The target was a YdhG-like domain-containing protein from Flavobacteriaceae, possibly a single domain of it.

Target sequence: MEHETITNPLYIDVALRRMIKKHLPHLQIRKDDSSGFEAAGTIPTQQGKQKVDGFYFASTVPKPNDCRLYFFPIYTDPSLFENLDPVLRKCLKGKSCFHIKKMDDSLKSSIEAMIDKGISLYKEKGLLTS

The starting binder was an antibody Fv: VH: QVQLQQSGAELMKPGASVKISCKATGYTGGMFIVEWVKQRPGHGLEWIGEILPPYGITNYNEKFKGKATFTADTSSNTAYMQLSSLTSEDSAVYYCARSDVFEDGQMIYWGQGTSVTVSS VL: DIKMTQSPSSMYASLGERVTITCKASQDKEIQLSWFQQKPGKSPKTLIYRTSNLADGVPSRFSGSGSGQDYSLTISSLEYEDMGIYYCLQTKISPETFGSGTKLEIK

Modelled complex:
Amino acid sequence: MEHETITNPLYIDVALRRMIKKHLPHLQIRKDDSSGFEAAGTIPTQQGKQKVDGFYFASTVPKPNDCRLYFFPIYTDPSLFENLDPVLRKCLKGKSCFHIKKMDDSLKSSIEAMIDKGISLYKEKGLLTS
Amino acid sequence: QVQLQQSGAELMKPGASVKISCKATGYTGGMFIVEWVKQRPGHGLEWIGEILPPYGITNYNEKFKGKATFTADTSSNTAYMQLSSLTSEDSAVYYCARSDVFEDGQMIYWGQGTSVTVSS
Amino acid sequence: DIKMTQSPSSMYASLGERVTITCKASQDKEIQLSWFQQKPGKSPKTLIYRTSNLADGVPSRFSGSGSGQDYSLTISSLEYEDMGIYYCLQTKISPETFGSGTKLEIK
């Protein structure tokens, strides 16, 4: 049974938010509204010289022609993502922003795997509650 | 608009250390990377490395590890590069440039450059 | 490290001529390539980012293209103000690496 490829940026955004929310309560949600979504870790820590209530993890922002997935672990620890799915890696623009224009089941699985790896990294670093 | 203002020219003796500053003015919020670039006459441009000031995350070109050290003061929107154990090979113009972690522009804004001259 | 081989190292061209400068990556990877112009005594000026995107304030006679290992900067009709040294830079693979530069002079 085949699923339709998602091309509507708002529906891509819903799917991405769901993938990230699977990791509650290990993450906290800082923003979840029509303009965007932001998640962070749950253990108070330092970001640079600022004390924060959780280390930034990921954001989504729907745009007219794509949905942006900002995924901070790929910037902080790029060696862990050297073998990223090639289709997903082509969506990566700049240092940490993925432009998702369409999402089939294969890309969805690749994004889920990438997010899971980011969660494991943050747990190893002591940034998430158990 | 972002503007990057670097500290002035330095005349240094071998073995000394120098600290170059790069101050951002205008819109300075968000997640911007400060890149450092070396230019010697006849050697073109070399990437020294980068710092993400809000997080203190640094990436150094291996060629410059032990030579260059990046720091930042987010309260003043100023990044610094210290060059240690100066030799004549360190005589160059040093640039800072800004990249954004979240946007796809790379080194869109450049400082004016800082000339470092190490006397032989 | 990805080495960027830039060609030519220098060139002369006439006003109004179409000019093409190339950079070749040492590895077959999808990289992000920027192009810069530097005039004597000045800091580099960004012309193109992410292979083909024109930076703000850059004349439309400049364009960039490429994929894989082969990238180019084109000036469709050369003007006097285009004299200088042109550098490419790849940024997606650490360490970031510049091409060796192309000096463009007008006959």

The site included an aromatic patch (F55, Y56, Y70, F72, Y75), neighbouring Q47 and G48, and a lysine-rich stretch from R89 to S96. Binder residues are marked HC (heavy chain) or LC (light chain) and numbered sequentially along each chain; unmarked residues are the target's. All structures and binding outcomes were predicted, and none was checked by experiment. Each mutant was built on the reference, the best design up to that point.

## Mutant 1

The HC edits were E to P at position 50, Y to H at 55 and Q to I at 106. HC E50 had hydrogen-bonded to Y75 and formed a salt bridge with K95. HC Y55 had hydrogen-bonded to Q47 and lain against F55 and F72, while HC Q106 had grazed G94 and K95.

Predicted binding was greatly weakened, and the reference stayed. The mutant could not be placed reliably. Losing the acid beside K95 was a plausible cause, as was proline distorting the backbone.

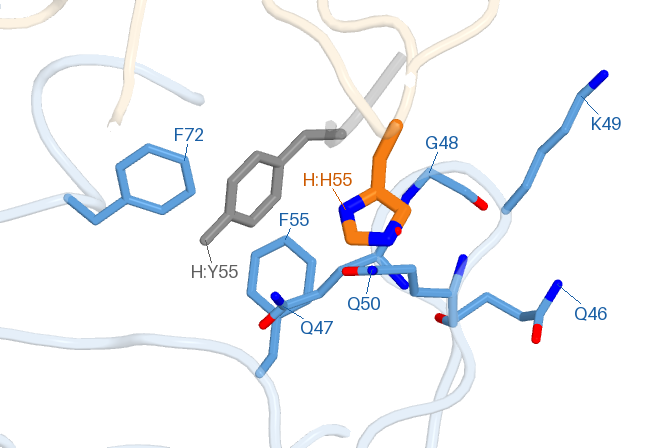
HC Y to H at 55, laid onto the reference pose near Q47, F55 and F72, with the old side chain gray, the new one orange and target residues blue. Throughout, dashed lines are the polar contacts of just the one model drawn; a bond that most other predictions lack is treated as absent in the text.

## Mutant 2

HC V went to I at position 34, which had no lasting target contact, and HC Y to F at 55, beside Q47, F55 and F72.

The mutant was predicted to bind more tightly and became the reference. HC F55 lost the Q47 hydrogen bond but kept those neighbours, reached Y56 and made a backbone hydrogen bond with G48. The patch seemed to need no hydroxyl here, though HC I34 may have helped indirectly.

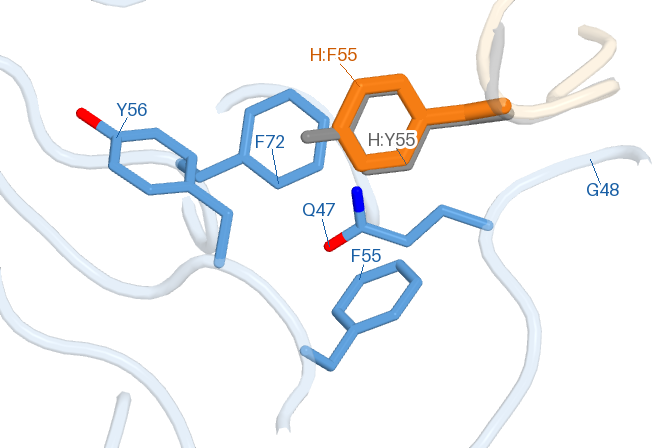
HC Y to F at 55, with Q47, G48, F55, Y56 and F72.

## Mutant 3

The edits were HC D to E at position 104, and LC E to Y at 30, Q to S at 32 and K to Y at 92. HC D104 had no consistent contact in this reference, and LC E30 had rested against R89 and K90. LC Q32 had hydrogen-bonded to the backbone of L92 and G94, and LC K92 to that of R89 and L92.

Modelled binding outperformed the reference, and all the edits were kept. LC Y30 hydrogen-bonded to K93 and the K90 and L92 backbone. LC Y92 took over the backbone bonds that LC S32 no longer made, and HC E104 reached K93. The tyrosines probably suited this stretch by offering both broad surfaces and hydrogen bonds.

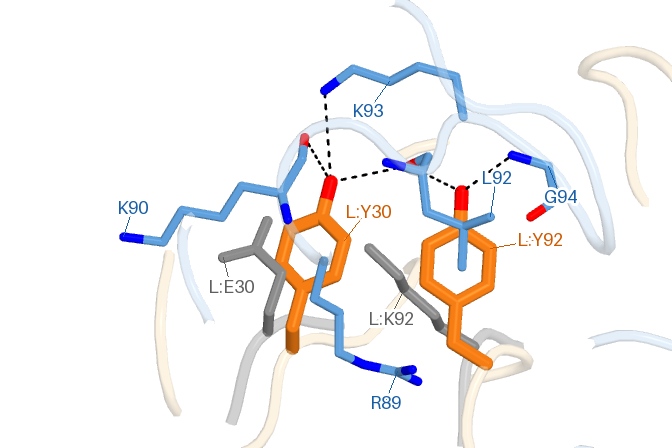
LC K to Y at 92 and E to Y at 30, with R89, K90, L92, K93 and G94.

## Mutant 4

HC G went to K at position 56 and HC D to Y at 100. The old residues had only brushed G48 and K95, respectively.

The predicted verdict was strongly destabilizing, so neither edit was kept. Both new residues stayed marginal, but HC F55 lost Y56, HC V101 lost Y75, and HC E103 lost a salt bridge with R68. Shifted loops or extra positive charge near a basic site may have been responsible.

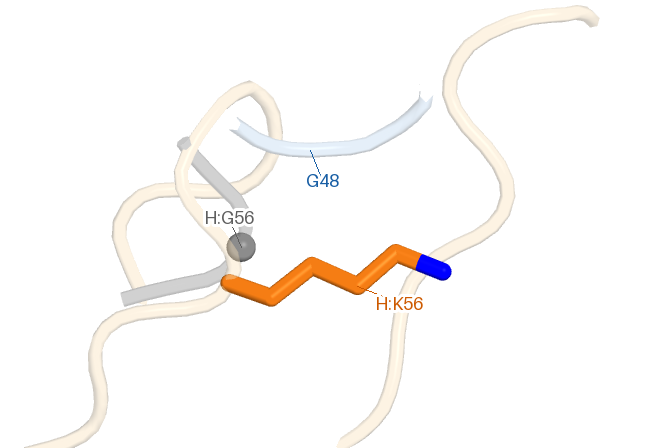
HC G to K at 56, with G48.

## Mutant 5

The edits were HC P to G at position 54, on the fringe of Q47 and G48, and LC R to D at 50, where arginine had lain against the like-charged K93.

Predicted binding improved, giving a new reference. LC D50 formed a salt bridge with K93, while HC G54 stayed peripheral. HC V101 gained F72 and a backbone bond with K95, although other CDR-H3 contacts were lost. Charge pairing or a more flexible CDR-H2 could have helped.

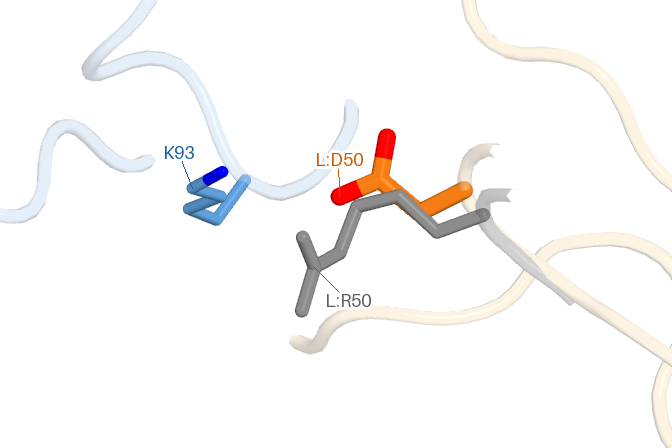
LC R to D at 50, with K93.

## Mutant 6

The edits were HC G to P at position 30, LC D back to R at 50, and LC I to L at 93. HC G30 had been off the interface, LC D50 had paired with K93, and LC I93 had skimmed R89.

This mutant was predicted to be tighter and replaced the reference. LC R50 again lay against K93, and neither other new residue held a contact. The contacts did not explain the gain, but the K93 salt bridge appeared dispensable.

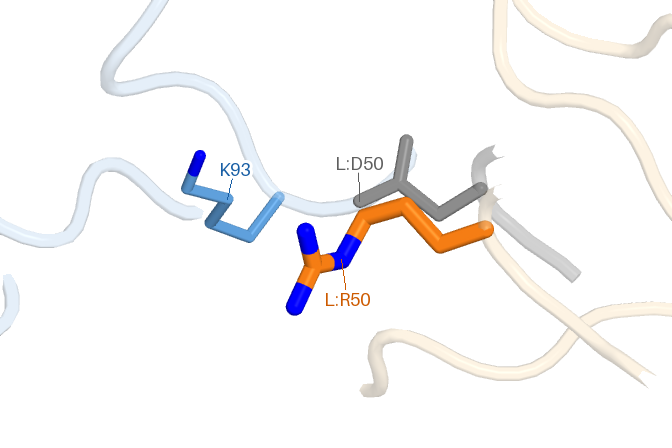
LC D to R at 50, with K93.

## Mutant 7

The edits were HC G to H at position 56 and F to V at 102, with LC R to W at 50 and T to Q at 91. HC G56 had grazed G48, HC F102 had sat against Y56 and Y70, and LC R50 against K93. LC T91 had no regular contact.

Modelled binding fell far below the reference, which was retained. HC H56 met G48 and K49, LC W50 met K93 and G94, and LC Q91 brushed K95. HC V102 kept only Y70, and HC F55 lost its G48 bond. Reduced coverage of the aromatic patch was one likely cost.

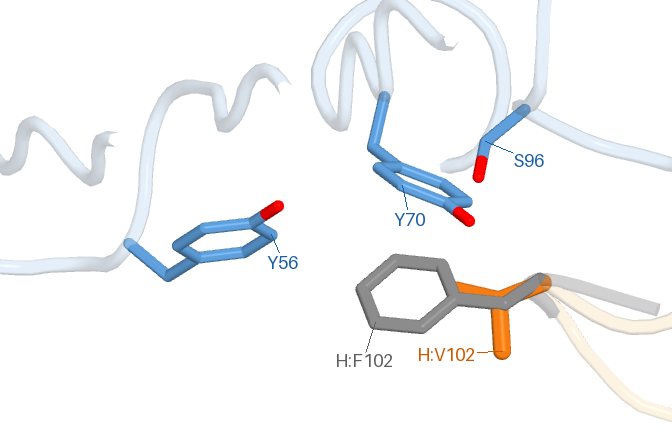
HC F to V at 102, with Y56, Y70 and S96.

## Mutant 8

HC G went to D at position 56, at the edge of G48, and LC K to I at 29, off the interface.

The edits were predicted to be about neutral and were not kept. HC D56 settled against G48, and LC I29 made no contact. HC Q106 gained a hydrogen bond to K95, while HC F55 lost its bond to G48 and LC Y92 its bond to G94. These changes may have cancelled out.

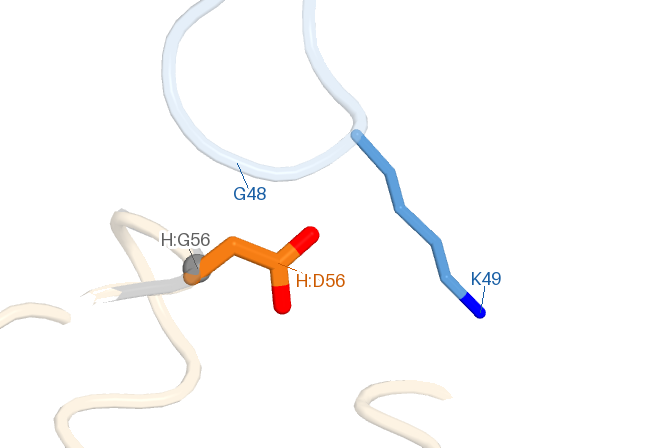
HC G to D at 56, with G48 and K49.

## Mutant 9

The edits were HC E to A at position 50, which had engaged Y75 and K95, and LC Y to D at 92, which had covered L92 and G94 and hydrogen-bonded to their backbone.

Predicted binding weakened, leaving the reference in place. HC A50 lost both partners, and LC D92 only skimmed R89 and G94. Both side chains were probably too short to replace the lost interactions.

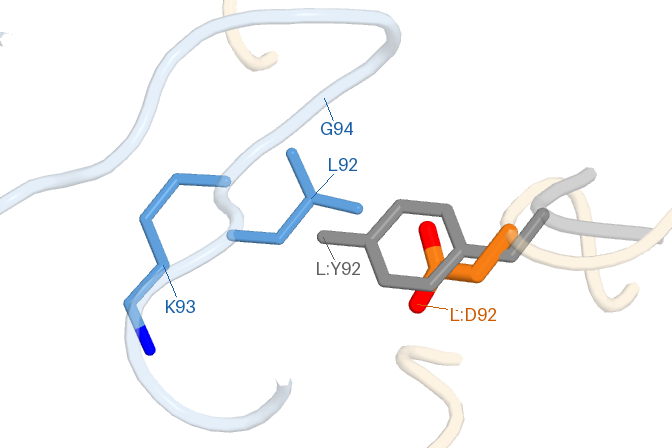
LC Y to D at 92, with L92, K93 and G94.

## Mutant 10

HC F went to L at position 32, which had no stable contact, and HC P to I at 53, which had brushed G48.

Predicted binding was practically indistinguishable from the reference, which stayed. Neither new residue engaged the target, probably explaining the tolerance.

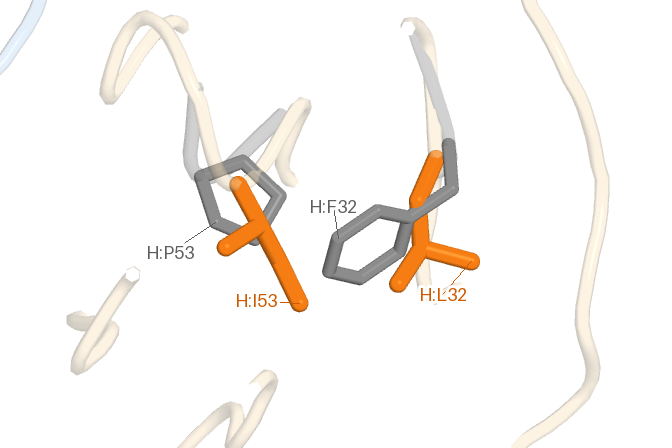
HC P to I at 53 and F to L at 32, with no target residue near enough to draw.

## Mutant 11

The edits were HC E to S at position 50 and LC E to W at 96. Both glutamates had formed salt bridges with K95, and HC E50 had also bonded to Y75.

Modelled binding badly underperformed the reference, and the edits were dropped. No dependable pose emerged. Stripping acids from around K95 and adding a bulky ring likely disrupted its pocket.

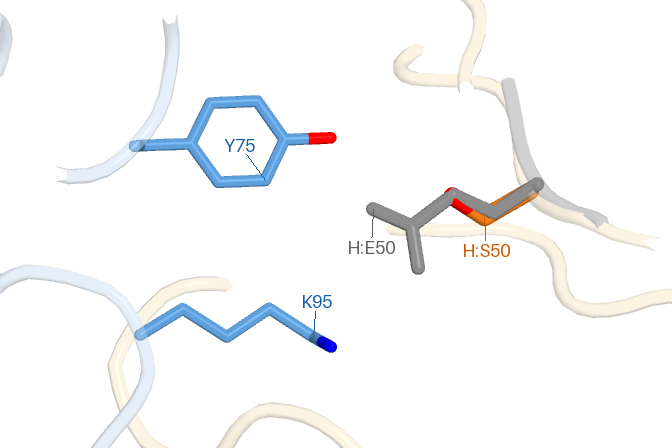
HC E to S at 50, laid onto the reference pose, with Y75 and K95.

## Mutant 12

The edits were HC E to D at position 50, LC R to Y at 50 and LC Y to R at 92. The old residues had contacted, in turn, Y75 and K95, K93, and L92 and G94.

The predicted effect was strongly destabilizing, and the reference held. HC D50 kept the Y75 hydrogen bond but lost the K95 salt bridge, suggesting that length mattered as well as charge. LC Y50 lay against K93. LC R92 lost G94 and brought positive charge beside R89, a possible further penalty.

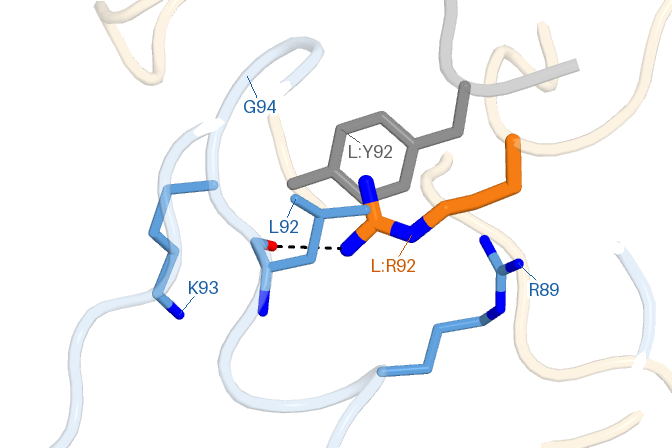
LC Y to R at 92, with R89, L92, K93 and G94.

## Mutant 13

The edits were HC I to Y at position 33, HC F to Y at 102 and LC R to N at 50. HC I33 had nestled against Y75 and K95, HC F102 against Y56 and Y70, and LC R50 against K93.

Predicted binding was much weaker, and nothing was carried forward. Without a trustworthy pose the cause was uncertain, but the larger tyrosines may have crowded the interface.

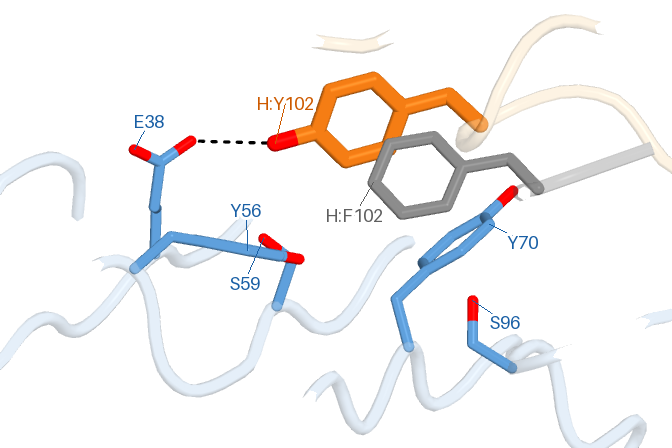
HC F to Y at 102, with Y56, Y70 and S96.

## Mutant 14

The edits were HC G to D at position 56, and LC S to A at 32, S to G at 94 and P to R at 95. Only HC G56 had touched the target, lightly, at G48.

The mutant was predicted to bind more tightly and became the reference. HC D56 grazed G48, LC G94 grazed P78, and LC A32 and LC R95 held no contact. LC L93 newly reached I74, while LC Y30 and LC Y92 lost some contacts. Since HC D56 had brought no gain in mutant 8, a reshaped CDR-L3 was a plausible explanation.

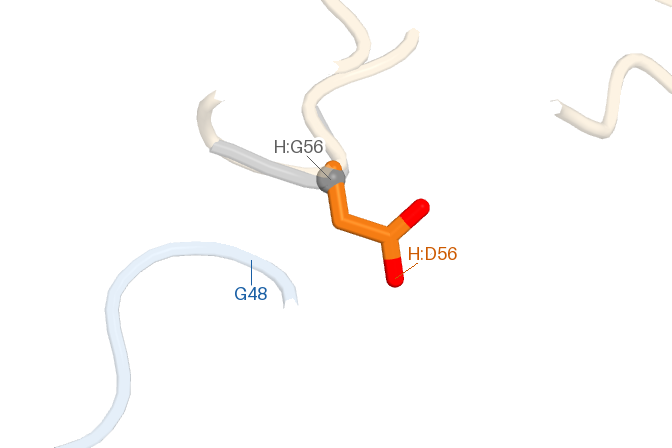
HC G to D at 56, with G48.

## The overall best and the target's preferences

Mutant 14 was the best design, with a confidently modelled interface and far better predicted binding than the start.

Final sequence: VH: QVQLQQSGAELMKPGASVKISCKATGYTGPMFIIEWVKQRPGHGLEWIGEILPGFDITNYNEKFKGKATFTADTSSNTAYMQLSSLTSEDSAVYYCARSDVFEEGQMIYWGQGTSVTVSS VL: DIKMTQSPSSMYASLGERVTITCKASQDKYIALSWFQQKPGKSPKTLIYRTSNLADGVPSRFSGSGSGQDYSLTISSLEYEDMGIYYCLQTYLGRETFGSGTKLEIK

It carried HC P30, I34, G54, F55, D56 and E104, and LC Y30, A32, Y92, L93, G94 and R95.

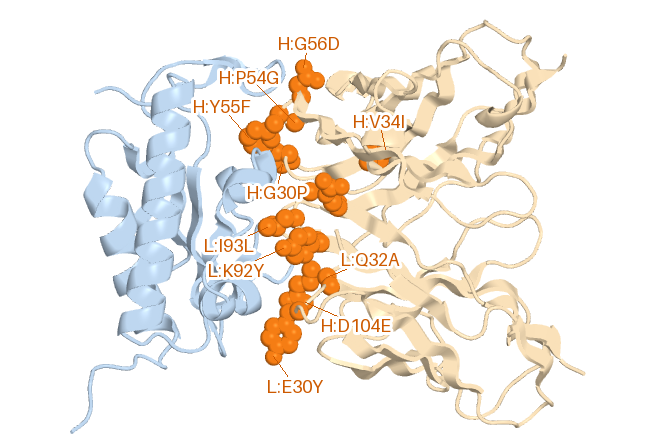
The final complex, with the target pale blue, the binder pale orange and side chains differing from the start as orange spheres.

No edit was tested alone, so these preferences are inferences. The predictions favored glutamates at HC 35, HC 50 and LC 96 around K95, with HC E50 also bonding to Y75. On the aromatic patch they favored phenylalanines at HC 55 and 102, supported by aliphatic HC I33, L52, I57 and V101. LC L93 added contact with I74. Tyrosines at LC 30 and 92 arrived with a predicted gain, though neither was among the final design's main contacts. Either arginine or aspartate was accommodated at LC 50.

The predictions argued against removing or shortening the acids around K95, changing HC I33 or HC F102 as tried here, and putting charged residues in place of LC Y92 or lysine or histidine at HC 56.